Nanobody variants against a DUF1508 domain-containing protein

The target is a DUF1508 domain-containing protein from Actinomycetes, or one domain of it: MAGTQRFDVDGETFDVTQHVTAPGRYQFAWVSGRNRGYGFTSNTSDDRAMTQEQIVSQIRSFLAQVDPDTGYLAD

The starting nanobody, numbered sequentially along its chain: QLQLVESGGGLVQPGGSLRLSCAASGFTFSEKLMAWVRQPHGKGLEYIATIGKKGNFSWYSDSVKGRFTISRDNAKNTLYLQMNSLKPEDTAMYYCAKTRSSGPDISTIDYKGQGTQVTVSS

Predicted structure:
């Protein structure tokens, strides 16, 4: 099993898993989110692993785009 | 006028790969959430993947997670779906869709194209 790390960012909890064979690909499971099983996938442009700071930045960027009324990304 | 035109479907053996494309026009593509949905023959529409405006955040249904990759090229107004490790269960009409939400609720689809058929059979 690829390593999963838990992050608490701005009051939200994510489980973040790096892809086994694509080191720049990450699955972000939004544990504290209102929609069960929802989260997102994000990839680095150069397939290099994210730093801890980059992971936190991706979480913050994602949360900024979420519609608080639905818990999903919205236009 | 808004247009979504899918291409790249076809007949493929199990385990094979296909890459679908969707040419978009008539709206500001880079400002819209996009999705791929599919409809197996005689069944309802199923959200399979969604992608954020910049292409950096995506979501996948459990049925395709790990095998399919959604991407977009905002300079070319084009949405893509790379489908690997195809199974007979993936046989369906595949539609490109403009959506209001990254959630799995079909009612959030504003517009879908005419589709491209994918058939996975030995």
């Amino acid at each position: 099993m690829a390593g999963t790390q838990r992050f608490d960012v701005d009051g939200e909890t994510f489980d973040v898993t790096q892809h086994v064979t694509a080191p720049g690909r990450y699955q972000f499971a939004w544990v504290s989110g209102r929609n069960r099983g929802y989260g997102f996938t994000s990839n680095t442009s150069d397939d290099r692993a994210m730093t801890q700071e980059q992971i936190v930045s991706q979480i913050r960027s994602f949360l900024a785009q979420v519609d608080p009324d639905t818990g999903y990304l919205a236009d | 006028q808004l247009q979504l035109v899918e291409s790249g479907g076809g007949l493929v053996q199990p385990g094979g790969s296909l890459r679908l494309s969707c040419a978009a026009s008539g709206f500001t593509f880079s400002e819209k959430l996009m999705a791929w949905v599919r409809q197996p023959h005689g069944k309802g529409l199923e959200y399979i993947a969604t992608i954020g405006k910049k292409g950096n955040f995506s979501w996948y249904s459990d049925s395709v997670k790990g095998r399919f990759t959604i991407s977009r090229d905002n300079a070319k107004n084009t949405l893509y779906l790379q489908m690997n490790s195809l199974k007979p269960e993936d046989t369906a009409m595949y539609y490109c869709a403009k959506t209001r939400s990254s959630g799995p609720d079909i009612s959030t689809i504003d517009y879908k194209g005419q589709g491209t058929q994918v058939t996975v059979s030995s």

All structures and binding outcomes described here are computed, not measured.

The first step makes the mutations G103Y and P104V in the binder's CDR3, and the variant is inferior to the starting design by the score. Tyr103 lies against target Tyr72, which glycine only grazes, but Val104 gives up the proline's contact with that ring. Losing the proline may also loosen the loop. The starting design remains the incumbent.

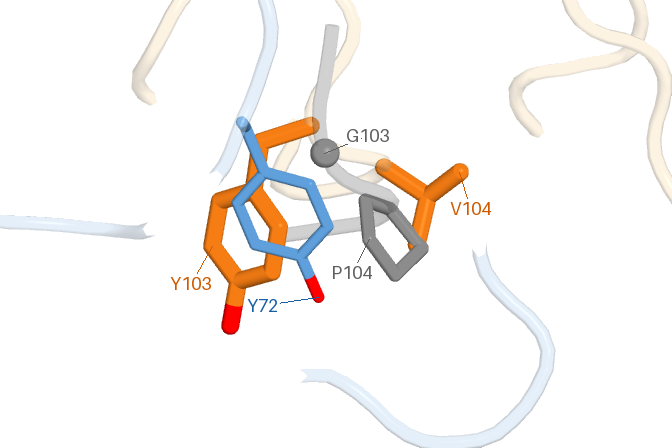
G103Y and P104V beside target Tyr72, with old side chains gray, new ones orange and target residues blue. In every panel, a dashed line is a polar contact in that particular model; the text follows the consensus of the predictions, so the two can differ.

K53H in CDR2 with T99Y in CDR3 is far inferior by the score. In the incumbent, Lys53 rests against the target's last residue, Asp75, and Thr99 brushes it. The variant cannot be placed reliably on the target, perhaps because it removes a positive charge and adds bulk beside that acid.

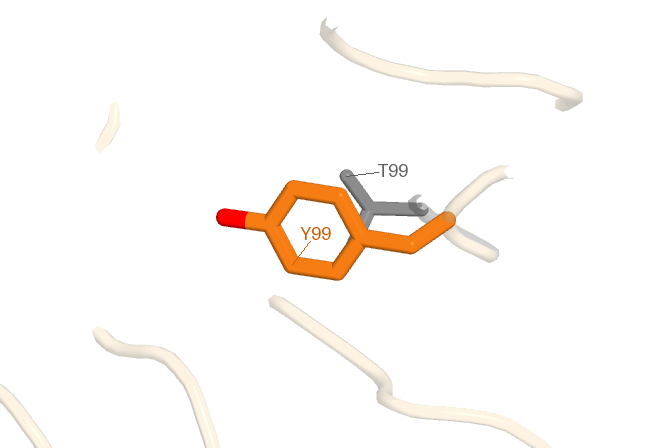
T99Y, with the variant laid onto the earlier design's pose and no target residue near enough to draw.

The CDR3 pair R100Y and S102Y is also far inferior by the score. Arg100 and Ser102 normally form main-chain hydrogen bonds with target Asp75 and Leu73, respectively, and the serine also bonds to target Tyr38. No dependable binding mode emerges with the tyrosines, suggesting that this close-fitting stretch cannot house both rings.

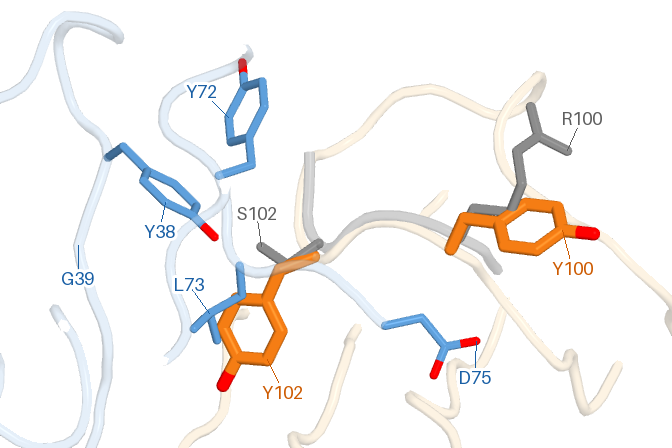
S102Y and R100Y with target Tyr38, Gly39, Tyr72, Leu73 and Asp75.

Combining L33I in CDR1 with G103S gives a variant superior by the score. Ile33 keeps the leucine's contacts with target Leu73, Ala74 and Asp75. Ser103 settles against target Tyr72, and binder Ser101 gains a hydrogen bond to the Leu73 backbone, so the benefit plausibly arises in CDR3. Both mutations carry forward.

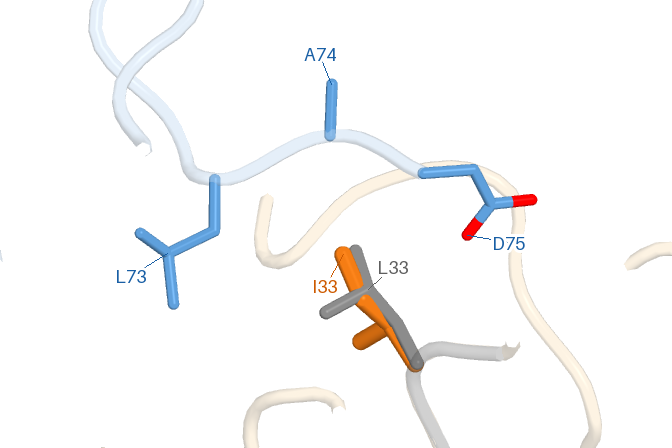
L33I beside target Leu73, Ala74 and Asp75.

The next step, I33L with K54D, is superior to the new incumbent by the score and replaces it. The restored leucine meets the same target residues as isoleucine. Asp54 in CDR2 just reaches target Gln65, whereas lysine has no stable partner, and binder Thr69 loses a hydrogen bond to target Arg25. These contacts do not explain the gain.

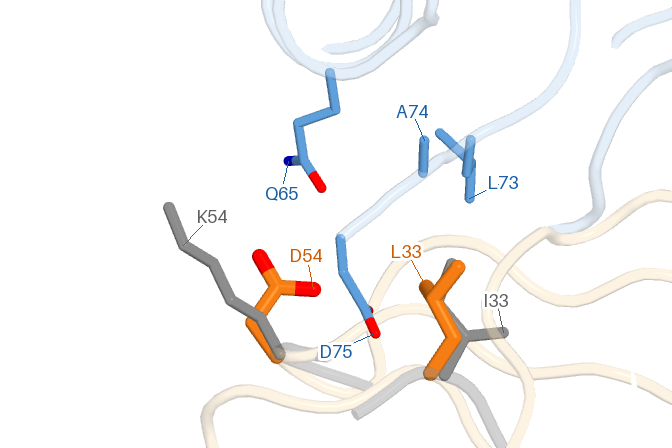
I33L and K54D with target Gln65, Leu73, Ala74 and Asp75.

With F57L and R100Y, the design is inferior by the score. Phe57 in CDR2 covers target Phe40 and the helix residues Ser61, Phe62 and Gln65. Leucine retains the two phenylalanines and reaches target Leu73, but leaves Ser61 and Gln65. Tyr100 preserves the main-chain bond to target Asp75, so reduced coverage of the helix is one possible cause.

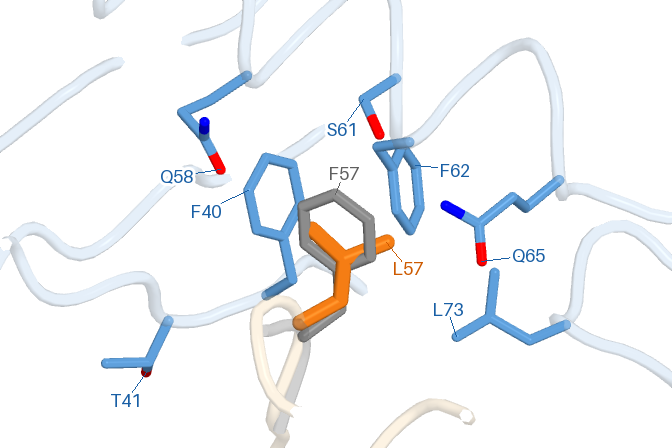
F57L among target Phe40, Ser61, Phe62, Gln65 and Leu73.

G52Y and W59F, at either end of CDR2, make the design superior by the score. Where glycine scarcely meets target Leu73, Tyr52 presses against it and hydrogen-bonds to target Gln65. Trp59 contacts only target Tyr38, while the smaller Phe59 also reaches Gly39, Phe40, Phe62 and Leu73. Better filling of this hydrophobic patch appears to outweigh the contacts lost by binder Leu33 with Leu73 and by binder Phe57 with Gln65. The variant becomes the incumbent.

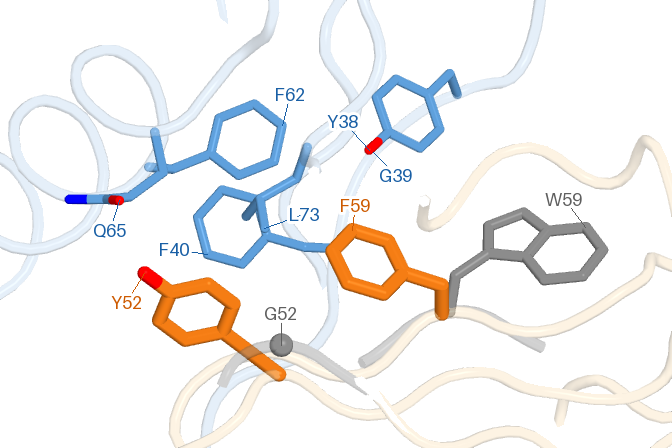
W59F and G52Y with target Tyr38, Gly39, Phe40, Phe62, Gln65 and Leu73.

F59R together with S103E is inferior by the score. Arg59 touches only target Tyr38, consistent with a charged group suiting the hydrophobic patch poorly. Glu103 stays on target Tyr72, but binder Asp110 now lies near the like charge of target Asp75. Binder Asn56 also loses its hydrogen bond to target Gln58, and Ser102 its packing against target Leu73.

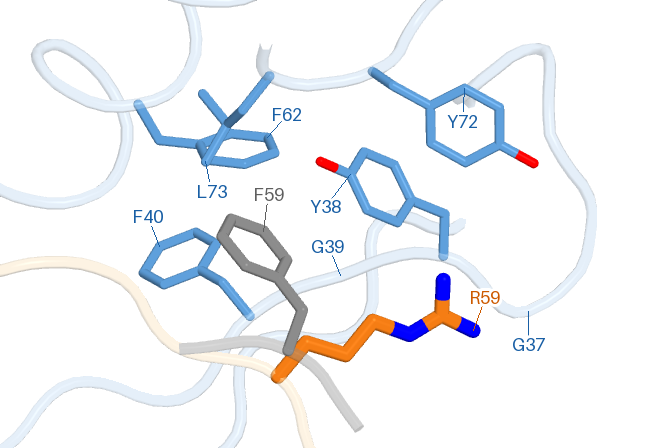
F59R near target Tyr38, Gly39, Phe40, Phe62 and Leu73.

The step to E31Y and Y52W leaves the design about level by the score, and the incumbent stands. Position 31 in CDR1 only skims target Asp75 with either side chain. Trp52 reproduces the tyrosine's contacts, including the hydrogen bond to target Gln65, and adds Ala74, suggesting room for either ring. Target Asp75 gains a salt bridge with binder Lys53 but loses packing from binder Leu33.

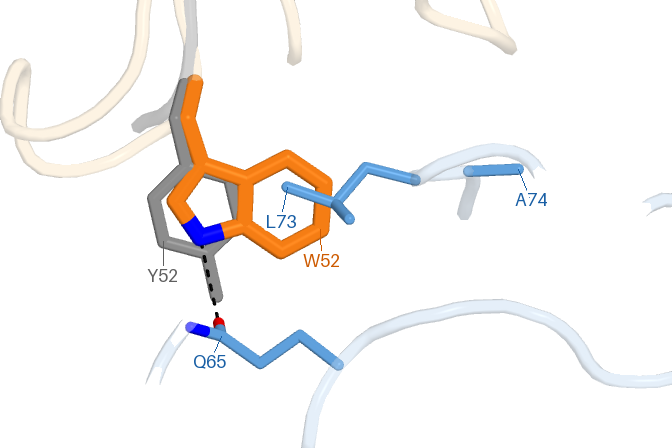
Y52W beside target Gln65, Leu73 and Ala74.

L33Y with S102A is far inferior by the score. The incumbent's Leu33 fits against target Ala74 and Asp75, and its Ser102 bonds to target Tyr38 and Leu73. The variant has no trustworthy predicted placement. Crowding by the new ring, loss of the serine hydroxyl, or both could be responsible.

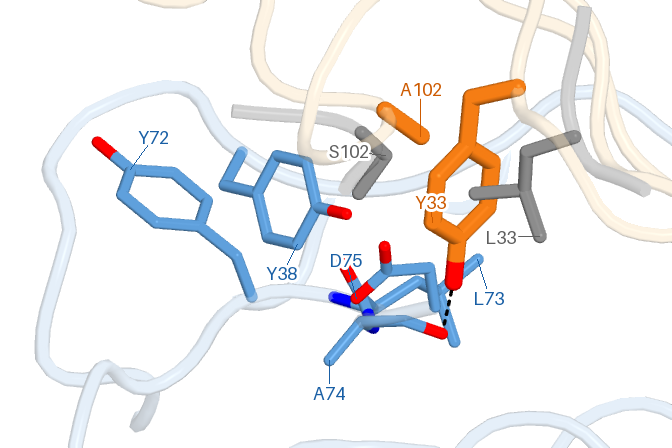
L33Y and S102A with target Tyr38, Tyr72, Leu73, Ala74 and Asp75.

Pairing L33I with R100Y proves inferior by the score. Ile33 still lies against target Ala74 and Asp75 but lacks the leucine's backbone hydrogen bond to Asp75. Tyr100 keeps its own main-chain bond there, although removing arginine may sacrifice some attraction to the acidic residue.

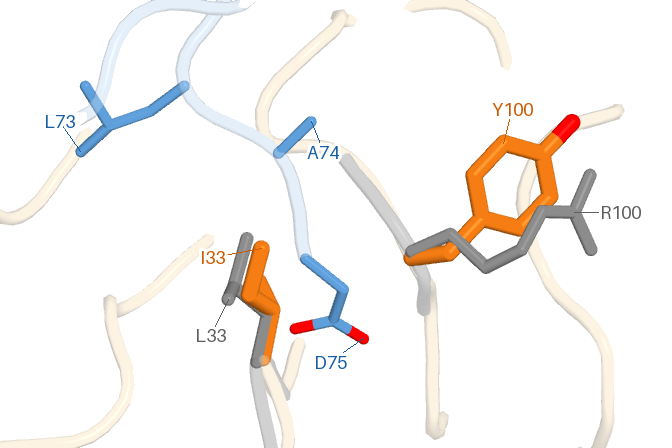
L33I and R100Y beside target Leu73, Ala74 and Asp75.

When L33I accompanies Y52S, the result is again inferior by the score. Here Ile33 retains the leucine's contacts and adds target Leu73. Ser52, however, loses target Gln65 and hardly reaches Leu73, which points to the missing aromatic ring as the likelier cost.

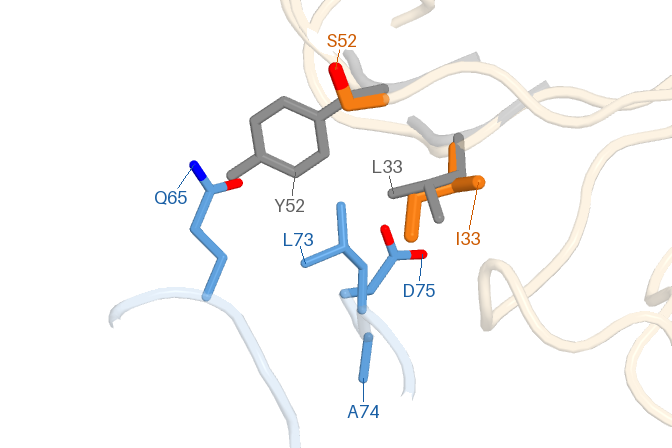
L33I and Y52S with target Gln65, Leu73, Ala74 and Asp75.

The variant carrying L33V and F59L is far inferior by the score. Val33 loses target Ala74 and the backbone bond to Asp75, and Leu59 retains only target Tyr38. Hydrogen bonds from binder Tyr52 and Asn56 to the target helix disappear as well. The two smaller side chains probably leave the interface underfilled.

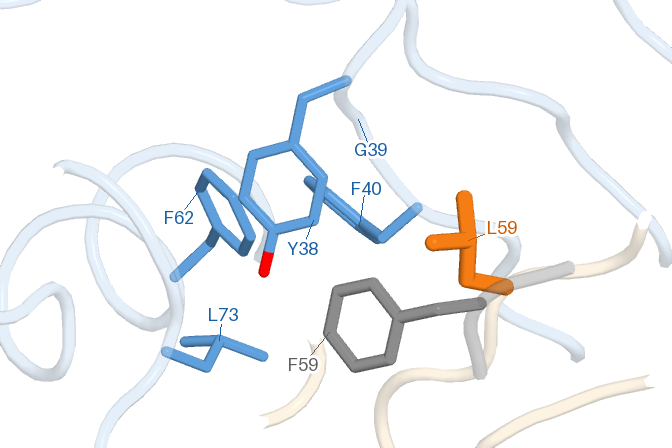
F59L with target Tyr38, Gly39, Phe40, Phe62 and Leu73.

In CDR3, S101W plus P104F is far inferior by the score. Ser101 lightly touches target Tyr72, Leu73 and Ala74, whereas tryptophan leans on Asp67, Thr70 and Ala74. Phe104 loses the proline's hold on Tyr72, and binder Ser102 no longer nestles against Leu73. The large rings may distort the loop more than the new contacts can repay.

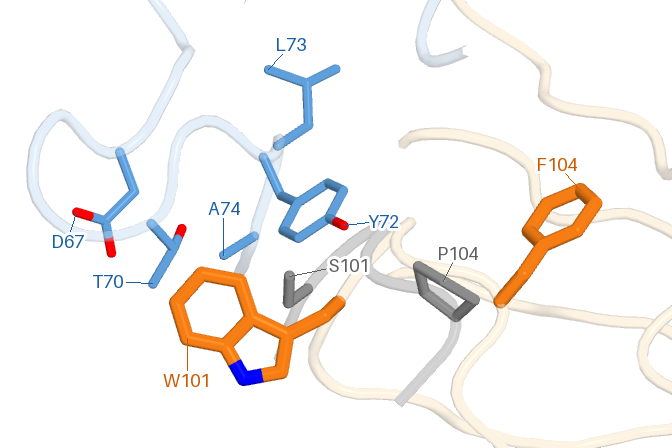
S101W and P104F near target Asp67, Thr70, Tyr72, Leu73 and Ala74.

E31Y with F57W is roughly equivalent to the incumbent by the score and is not retained. Tyr31, like glutamate, stays at the fringe of target Asp75. Trp57 keeps the phenylalanine's contacts, adds target Gln65 and hydrogen-bonds to Gln58, while binder Lys32 forms a salt bridge with Asp75. The extra contacts bring no clear predicted benefit.

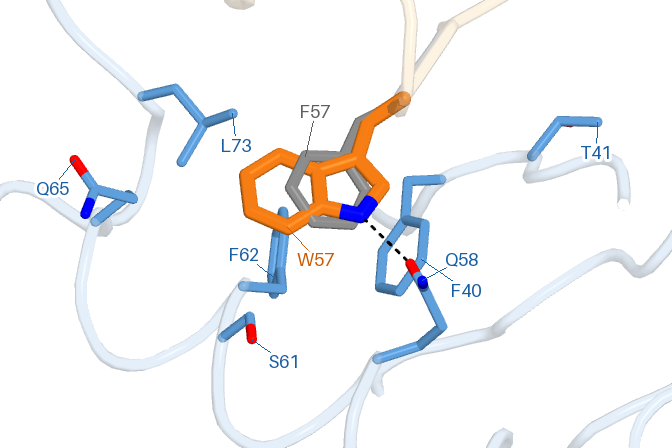
F57W among target Phe40, Gln58, Ser61, Phe62, Gln65 and Leu73.

F57Y and R100L yield a design inferior by the score. Tyr57 remains on target Phe40, Phe62 and Leu73 and adds hydrogen bonds to Ser61, Gln65 and the Phe62 backbone, but binder Asn56 loses its bond to target Gln58. Leu100 maintains the main-chain bond to target Asp75. The cost may lie in burying a hydroxyl or in removing the arginine's charge.

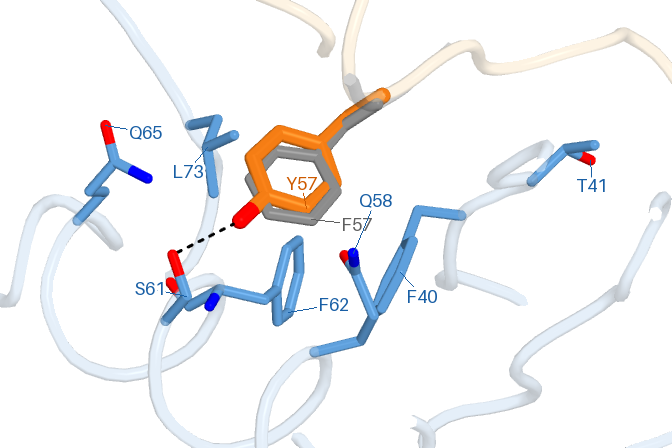
F57Y with target Phe40, Gln58, Ser61, Phe62, Gln65 and Leu73.

The best design overall carries G52Y, K54D, W59F and G103S, has a confidently predicted interface, and is far superior to the start by the score: QLQLVESGGGLVQPGGSLRLSCAASGFTFSEKLMAWVRQPHGKGLEYIATIYKDGNFSFYSDSVKGRFTISRDNAKNTLYLQMNSLKPEDTAMYYCAKTRSSSPDISTIDYKGQGTQVTVSS

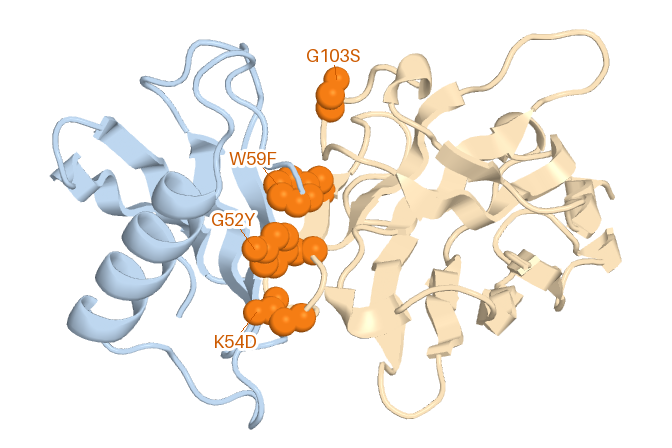
The whole final complex, with the target pale blue, the binder pale orange and side chains that differ from the start as orange spheres.

The predictions favor a binder that covers the target's hydrophobic patch around Tyr38, Phe40, Phe62 and Leu73 with aromatic side chains. That means phenylalanine at binder position 59, phenylalanine or tryptophan at 57, and a tyrosine or tryptophan at 52 that can also bond to target Gln65. Main-chain hydrogen bonds flank this core, from binder Asn56 and Ser58 to the target strand at Ser42 and Thr41, and from binder Leu33, Arg100 and Ser102 to the target's terminal loop. Along that loop, the favored binder has leucine at 33, small serines at 101 to 103, and Pro104 against target Tyr72.

Because every step changes two residues, these preferences are inferences. On that basis, the predictions argue against aromatic bulk at 33 or within CDR3, against small residues at 52, against arginine, leucine or tryptophan at 59, and against giving up Arg100 near the acidic Asp75.